# Shaping a minibinder against a Devosia ester cyclase

The target is an ester cyclase from an unclassified Devosia bacterium. Its site for this 70-residue minibinder consists of a set of strands together with neighboring loops and helices.

Target sequence: MTDELLKQFYLHYIQAANARDFSAIADLISPDVTINGRSYRRDDVVDSLKSIVQAVPDFTWEVEELFVDDDRIAARLRDTGTPGQTWLGLESTGCRVDFTEFASYRIRDSRFAEMWFLMDYQAIARQLGVLP

Starting binder sequence: MKLIGFSIVKRKDGKSMLILSDEEMEELLESTEGVDGKEFVKIVLKAFKEAKKDYDENREEYEEFFKKRR

Predicted starting complex, target first:
Amino acid sequence: MTDELLKQFYLHYIQAANARDFSAIADLISPDVTINGRSYRRDDVVDSLKSIVQAVPDFTWEVEELFVDDDRIAARLRDTGTPGQTWLGLESTGCRVDFTEFASYRIRDSRFAEMWFLMDYQAIARQLGVLP
Amino acid sequence: MKLIGFSIVKRKDGKSMLILSDEEMEELLESTEGVDGKEFVKIVLKAFKEAKKDYDENREEYEEFFKKRR
Repeated sequence: MTDELLKQFYLHYIQAANARDFSAIADLISPDVTINGRSYRRDDVVDSLKSIVQAVPDFTWEVEELFVDDDRIAARLRDTGTPGQTWLGLESTGCRVDFTEFASYRIRDSRFAEMWFLMDYQAIARQLGVLP
Repeated sequence: MKLIGFSIVKRKDGKSMLILSDEEMEELLESTEGVDGKEFVKIVLKAFKEAKKDYDENREEYEEFFKKRR
């Protein structure tokens, strides 16, 4: 897949996530996928995304930087939303979160085969008022 | 605060989440500023792998950390 096709693949995934189109999301994930170095099934990824939007109904992913190297994608995102229930082990407080996420992926057979992500947990906890 | 590697955020407890200190996050942001795509991918992936290694080597500490955070 060319660099431009890989970028469009990723932007399509983000658009699907923001649209809550979980059927489209499932089509973009390999049946067996690694997340942060551990093995999971496609359905585990879809369920994880459902859990995010269930806890944070207005959650929005915004791509700020996007780069490709061979079969790998790396991105920096701005994520926003207001948690309505416990999320990431943090109780909801009615406060909005606005934080940086880094993510990296490997694409194989036009699907995600590896996924890595890091959310700025300290920022989230501070914005929710659970860190001093 | 130590890095915590993670895989899937489960609704109940958020285990296996990557956590960086403010200083580590600032370093990651600074080291990725203005770099080309190959270097960006390399830096970010290295940070993830180091965080996972730290989590795997210190699993009990991270699991106790999450229990103490409401």

All structures and changes in binding are computed predictions, unconfirmed by measurement. Every replacement is in the binder, and each variant is built from and compared with the working design, the best one so far.

## The binder's long loop and second helix

Problem: Binder Lys15, in the loop, has no stable target contact, while Val41, in the second helix, rests against target Asp69, Arg72 and Ala74. Does the Lys15Ile/Val41Ile variant show enhanced predicted affinity over the starting design?

Solution: Yes, predicted affinity is enhanced, and both replacements are kept. Ile15 settles among target Ile35, Tyr40, Asp44, Ser48 and Phe117, while Ile41 adds target Val68 to valine's partners. Both plausibly bury more nonpolar surface, but their contributions cannot be separated.

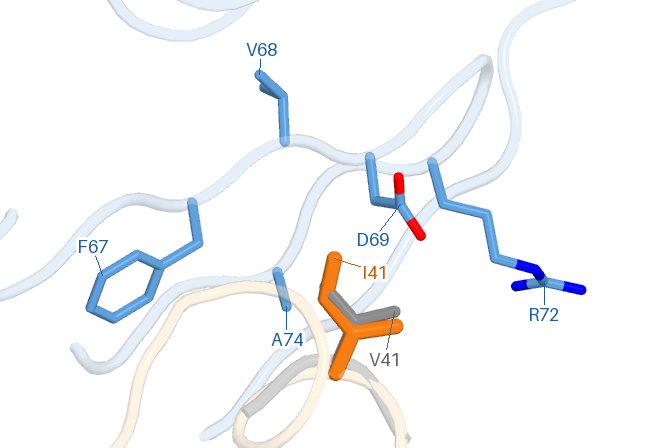
Val41Ile beside target Val68, Asp69, Arg72 and Ala74, with the old side chain gray, the new one orange and target residues blue. Dashes in these pictures mark polar contacts in a single prediction; the text goes by what most predictions agree on, which may be fewer bonds.

Problem: Binder Arg69, at the end of the second helix, only grazes target Gly89. Describe how the Arg69Glu variant is predicted to bind compared with the working design.

Solution: It is predicted to bind about equally well and is not kept. Glutamate also grazes Gly89, so charge probably matters little at this fringe.

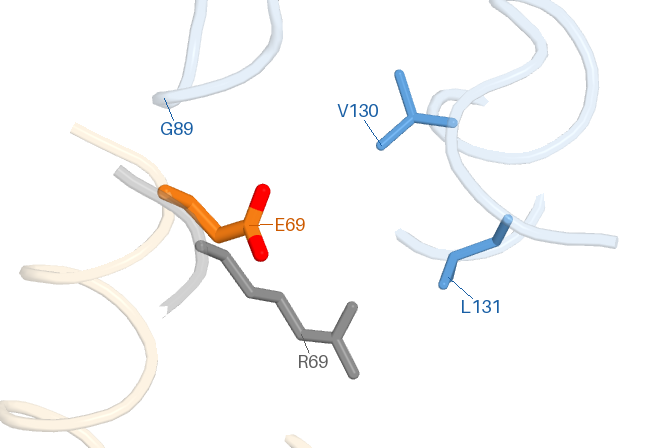
Arg69Glu with target Gly89, Val130 and Leu131.

Problem: Binder Ile41 touches target Val68, Asp69, Arg72 and Ala74. Can you tell whether predicted binding gets worse or better with Ile41Trp?

Solution: Far worse, by prediction, so isoleucine stays. Tryptophan retains only target Arg72 and Ala74, and binder Leu45 loses its contact with Arg72. The broad, rigid ring probably fits poorly where a compact branched chain sits well.

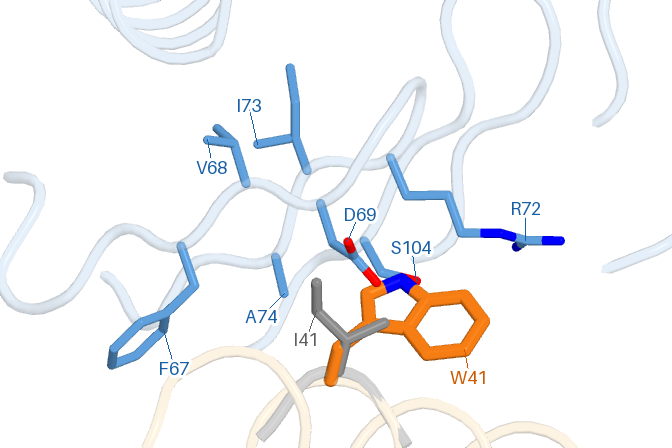
Ile41Trp with target Phe67, Val68, Asp69, Arg72 and Ala74.

Problem: Binder Ile15 occupies the patch around target Ile35, Tyr40 and Phe117, and binder Val44, in the second helix, meets target Phe102. Does Ile15Met/Val44Arg enhance predicted affinity over the working design?

Solution: No, predicted affinity is greatly diminished, and the variant is dropped. No reliable bound arrangement emerges. Burying a long, charged arginine against Phe102 could be costly, although methionine may contribute too.

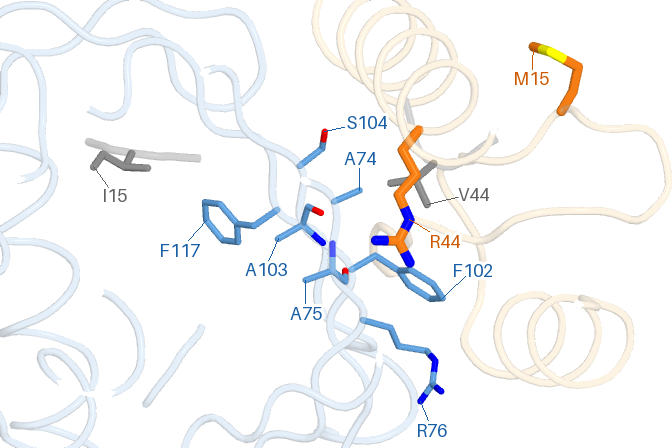
Ile15Met and Val44Arg laid onto the earlier design's pose, with target Ala74, Arg76, Phe102 and Phe117.

## The loop and helices along the target's strands

Problem: In the binder loop, Val9 has no lasting contact and Leu18 lies against target Asn36 and Trp116. Describe the predicted binding of Val9Ile/Leu18Met relative to the working design.

Solution: It is expected to bind much as the working design does, and neither replacement is kept. Ile9 finds no steady partner, and Met18 preserves leucine's contacts, suggesting that a flexible nonpolar chain can stand in here.

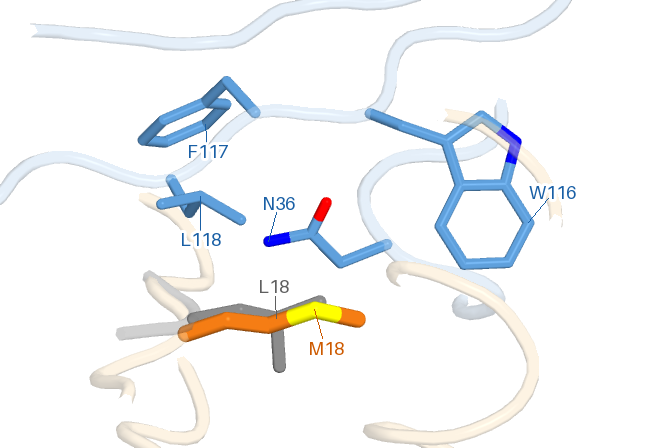
Leu18Met with target Asn36, Trp116, Phe117 and Leu118.

Problem: Binder Ile19, in the loop, leans on target Tyr121. Does predicted binding get worse or better with Ile19Leu?

Solution: Most likely neither, so isoleucine stays. Leucine meets the same ring, which apparently has little preference about where the chain branches.

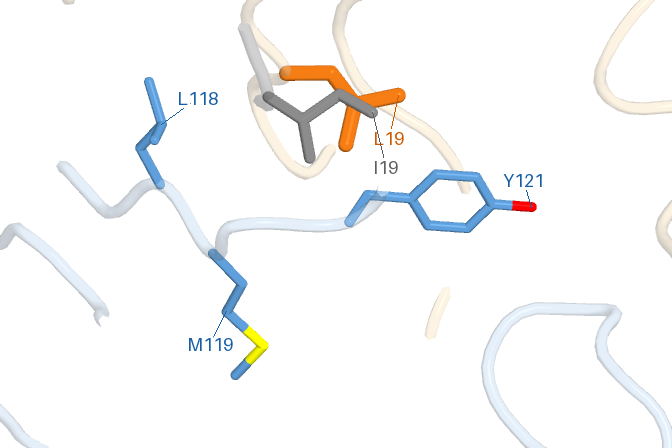
Ile19Leu with target Leu118, Met119 and Tyr121.

Problem: In the binder's first helix, Met25 touches target Phe102 and Asp120, and binder Leu28 also meets Phe102. In its second, Phe48 covers target Phe102 to Ser104 and Trp116 to Leu118. Does Met25Arg/Leu28Asn/Phe48Asn show enhanced predicted affinity?

Solution: No, predicted affinity falls sharply, and the variant is discarded. The binder cannot be placed with confidence. Three polar side chains probably disrupt the nonpolar cluster around Phe102, though none can be blamed individually.

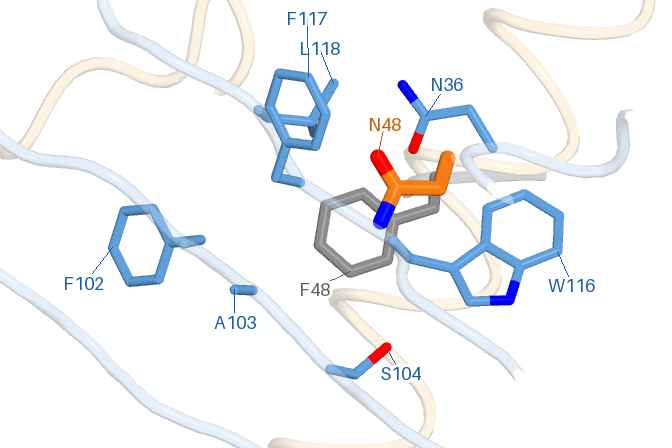
Phe48Asn with target Phe102, Ser104, Trp116 and Leu118.

Problem: Binder Ile15 sits by target Ile35, Tyr40 and Phe117, binder Leu28 meets target Phe102, and binder Tyr55, in the second helix, has no regular partner. Describe how Ile15Phe/Leu28Arg/Tyr55Phe is expected to bind compared with the working design.

Solution: It is predicted to bind much more weakly and is not kept. There is no dependable pose to interpret. Crowding by the new ring at position 15 and charge beside Phe102 are both possible causes.

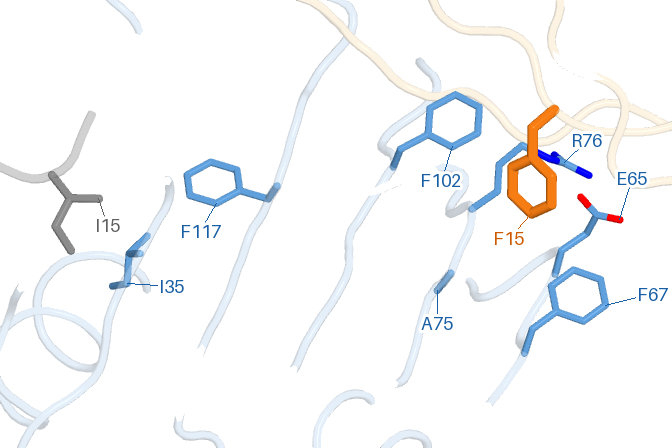
Ile15Phe laid onto the earlier design's pose, with target Ile35, Phe67, Phe102 and Phe117.

Problem: Binder Ile19 still rests on target Tyr121. Can you tell whether Ile19Lys makes predicted binding worse or better?

Solution: Most likely neither, and the working design stands. Lysine also lies against Tyr121, presumably through its hydrocarbon stem. Together with the leucine result, this suggests a tolerant, partly exposed position.

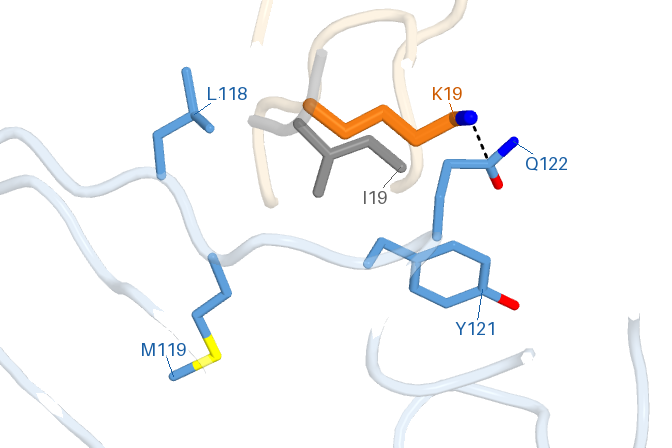
Ile19Lys with target Met119, Tyr121 and Gln122.

Problem: Binder Val9 lacks a steady contact, Ser16 makes a backbone hydrogen bond to target Asn36, and binder Phe48 spans the strands carrying target Phe102 and Trp116. Does Val9Ile/Ser16Lys/Phe48Met enhance predicted affinity over the working design?

Solution: Yes, modelled affinity is enhanced, and all three replacements are carried forward. Ile9 reaches target Ser48. Binder Lys16 keeps the Asn36 bond, adds a backbone hydrogen bond to target Tyr40 and lies against target Arg38. Binder Met48 retains all of phenylalanine's partners. Fuller loop contact may explain the gain, but no replacement is isolated, and Val9Ile also appears in an earlier neutral variant.

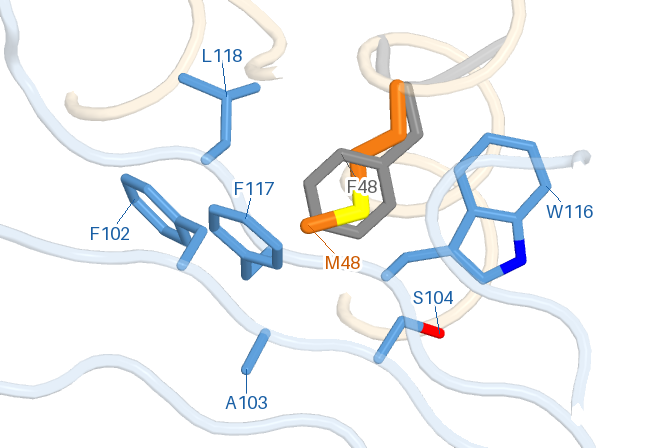
Phe48Met with target Phe102 to Ser104 and Trp116 to Leu118.

Problem: Binder Phe6, in the loop, now touches target Leu88. Describe the predicted binding of Phe6Met relative to the working design.

Solution: It is predicted to bind about the same, so phenylalanine stays. Methionine makes no lasting contact, suggesting that this touch on Leu88 contributes little.

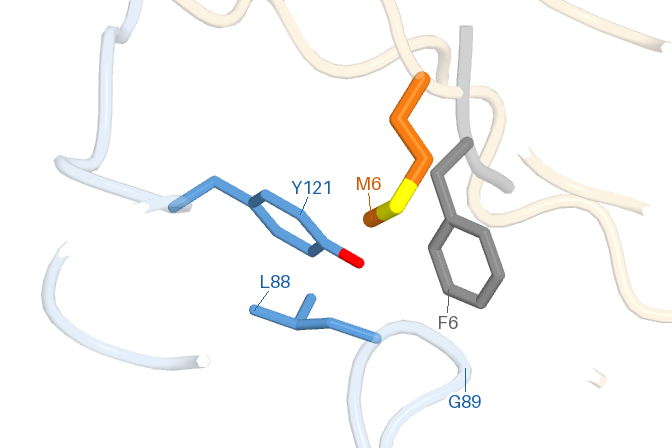
Phe6Met with target Leu88, Gly89 and Tyr121.

Problem: Binder Leu28 and Leu45, one in each helix, meet target Phe102 and Trp116 respectively. Does predicted binding get worse or better with Leu28Ala/Leu45Gln?

Solution: Much worse, most likely, and both leucines stay. The model finds no trustworthy placement. Shortening one leucine and making the other polar may uncover the target's aromatic rings or loosen the binder's own fold.

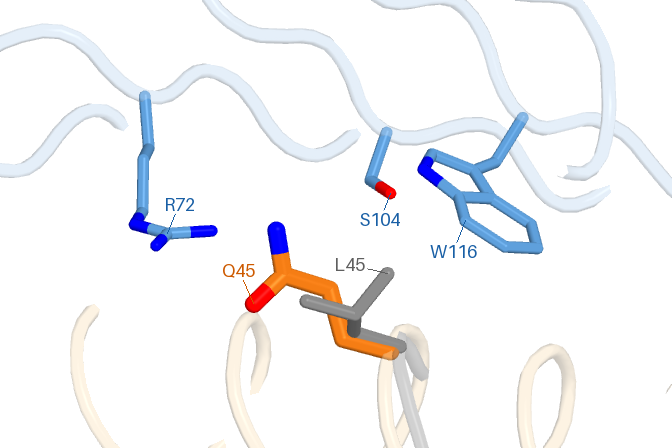
Leu45Gln with target Arg72, Ser104 and Trp116.

## The loop beside target Phe117 and Met119

Problem: Binder Met17 contacts target Leu88, Met119 and Tyr121. Does the Met17Pro variant show enhanced predicted affinity over the working design?

Solution: Yes, predicted affinity is enhanced, and proline is kept. It touches target Leu88, Phe117 and Met119, while neighboring binder Leu18 gains backbone-to-backbone hydrogen bonds with the latter two. Binder Ile15 also reaches target Val45. Proline restricts backbone rotation and may hold the loop in a shape suited to pairing with the target strand. That apparently outweighs a few losses, including the bond from binder Lys16 to target Tyr40.

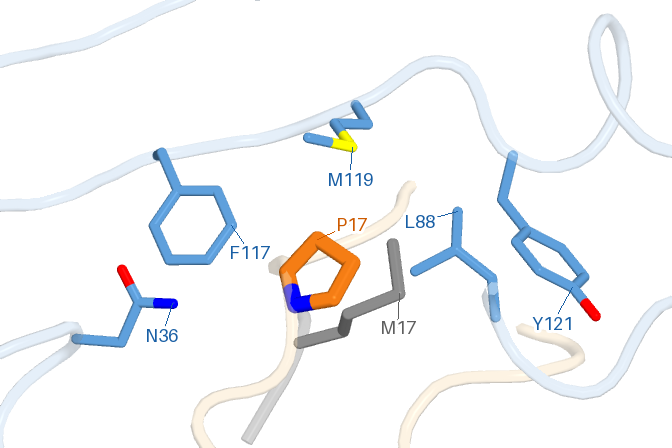
Met17Pro with target Leu88, Phe117, Met119 and Tyr121.

Problem: Besides making those backbone bonds, binder Leu18 nestles against target Asn36, Trp116 and Leu118. Describe how Leu18Val is expected to bind compared with the working design.

Solution: It is predicted to bind far more weakly and is dropped. Valine holds neither the packing nor the backbone bonds. Binder Ile15 loses target Val45 and Phe117, and binder Lys16 loses its bond to Asn36. A shorter chain that branches next to the backbone seems to unseat this whole stretch.

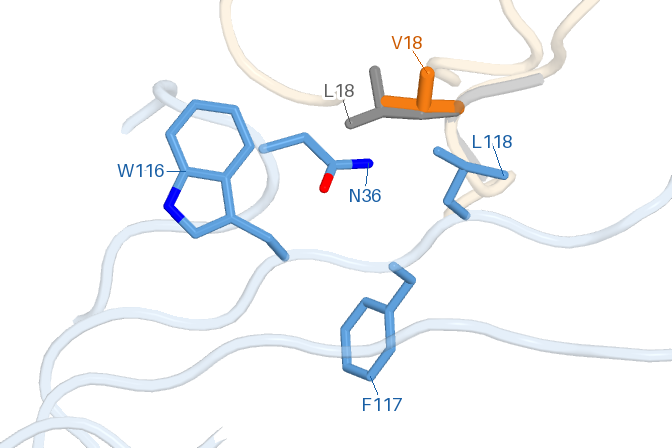
Leu18Val with target Asn36, Trp116, Phe117 and Leu118.

Problem: Starting again from binder Leu18, against target Asn36, Trp116 and Leu118, can you tell whether predicted binding gets worse or better with Leu18Phe?

Solution: Worse, most likely, so leucine stays. Phenylalanine keeps only Asn36 and forfeits the backbone bonds, while binder Pro17 loses target Leu88 and Met119. The ring is probably too bulky to let the backbones meet, so nonpolar character alone seems insufficient.

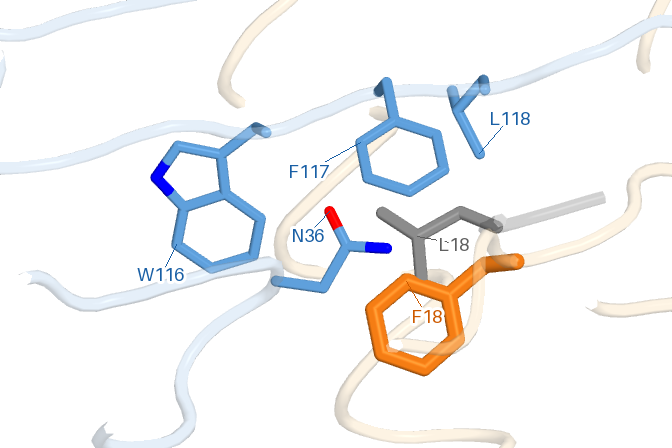
Leu18Phe with target Asn36, Trp116, Phe117 and Leu118.

## The rim and the helical face

Problem: Binder Asp13, in the loop, has no stable contact, and Arg59, in the second helix, lies near the like charge of target Arg38. Does Asp13Glu/Arg59Ile enhance predicted affinity?

Solution: No, predicted affinity is comparable, and the variant is not kept. Neither new residue engages the target steadily. The repulsion removed may have been weak, as is common between charges exposed to water.

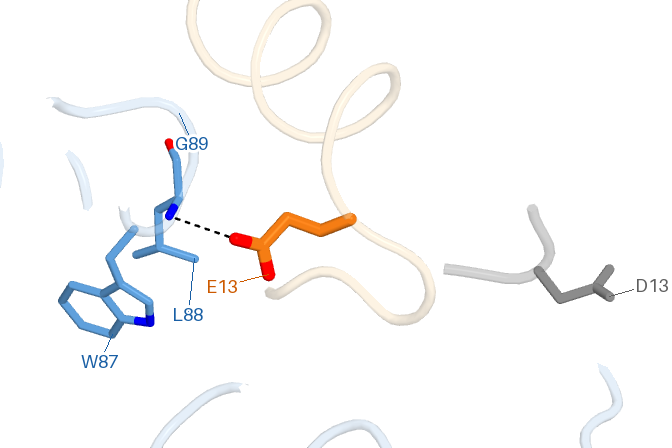
Asp13Glu with the old binder laid onto the new pose, beside target Trp87, Leu88 and Gly89.

Problem: Binder Ser21, in the loop, brushes target Gln122, binder Leu29, in the first helix, meets target Phe102, and binder Met48 spans the strands carrying target Phe102 and Trp116. Describe the predicted binding of Ser21Arg/Leu29Ala/Met48Gly relative to the working design.

Solution: It is predicted to bind more weakly and is set aside. Arg21 has no steady partner, Ala29 scarcely reaches Phe102, and Gly48 only skims target Trp116 and Leu118. Lost nonpolar packing is a likely cause, and glycine may also destabilize the helix, but the effects are not separated.

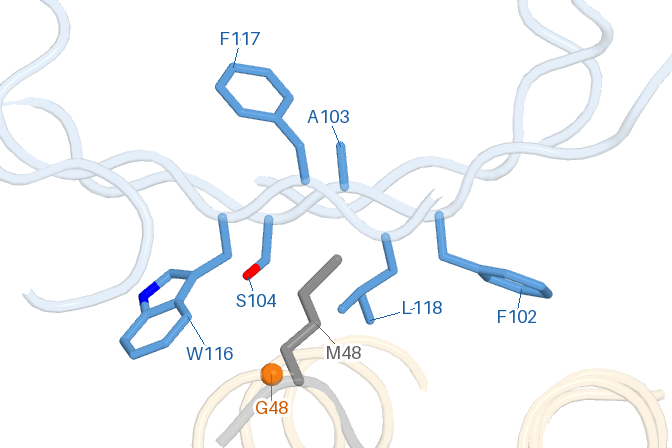
Met48Gly with target Phe102, Ser104, Trp116 and Leu118.

## The whole interface

The best design overall carries Val9Ile, Lys15Ile, Ser16Lys, Met17Pro, Val41Ile and Phe48Met, and is predicted to bind far better than the start.

Final binder sequence: MKLIGFSIIKRKDGIKPLILSDEEMEELLESTEGVDGKEFIKIVLKAMKEAKKDYDENREEYEEFFKKRR

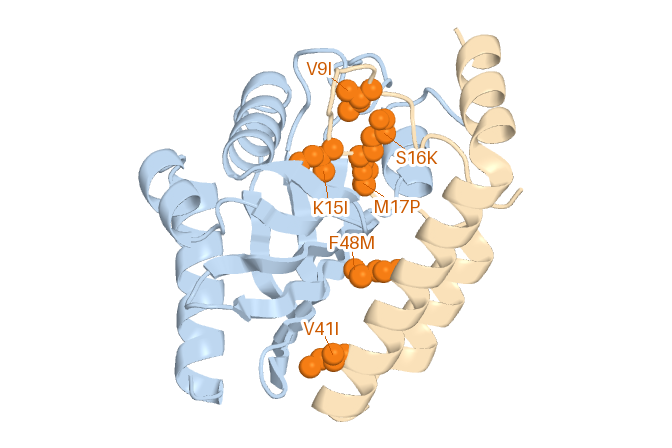
The final complex, with the target pale blue, the binder pale orange and side chains that differ from the start as orange spheres.

The predictions favor a binder loop that pairs its backbone with target Phe117 and Met119. In the binder, this goes with proline at 17 and leucine at 18, although methionine at 18 is tolerated in an earlier design. Isoleucine at 15 fills the nearby patch around target Ile35 and Tyr40.

On the helices, they favor a continuous nonpolar face. Binder Leu28, Leu29, Phe40 and Val44 surround target Phe102, binder Leu45 covers target Trp116, and methionine at 48 bridges both rings, as phenylalanine also can. Binder position 41 suits a compact branched chain such as isoleucine.

The predictions argue against tryptophan at binder position 41, valine or phenylalanine at 18, and combinations that put polar, charged or very small residues on the helical face. The replacements tried at binder positions 6, 13, 19, 59 and 69 make little predicted difference, so these appear to offer the most freedom.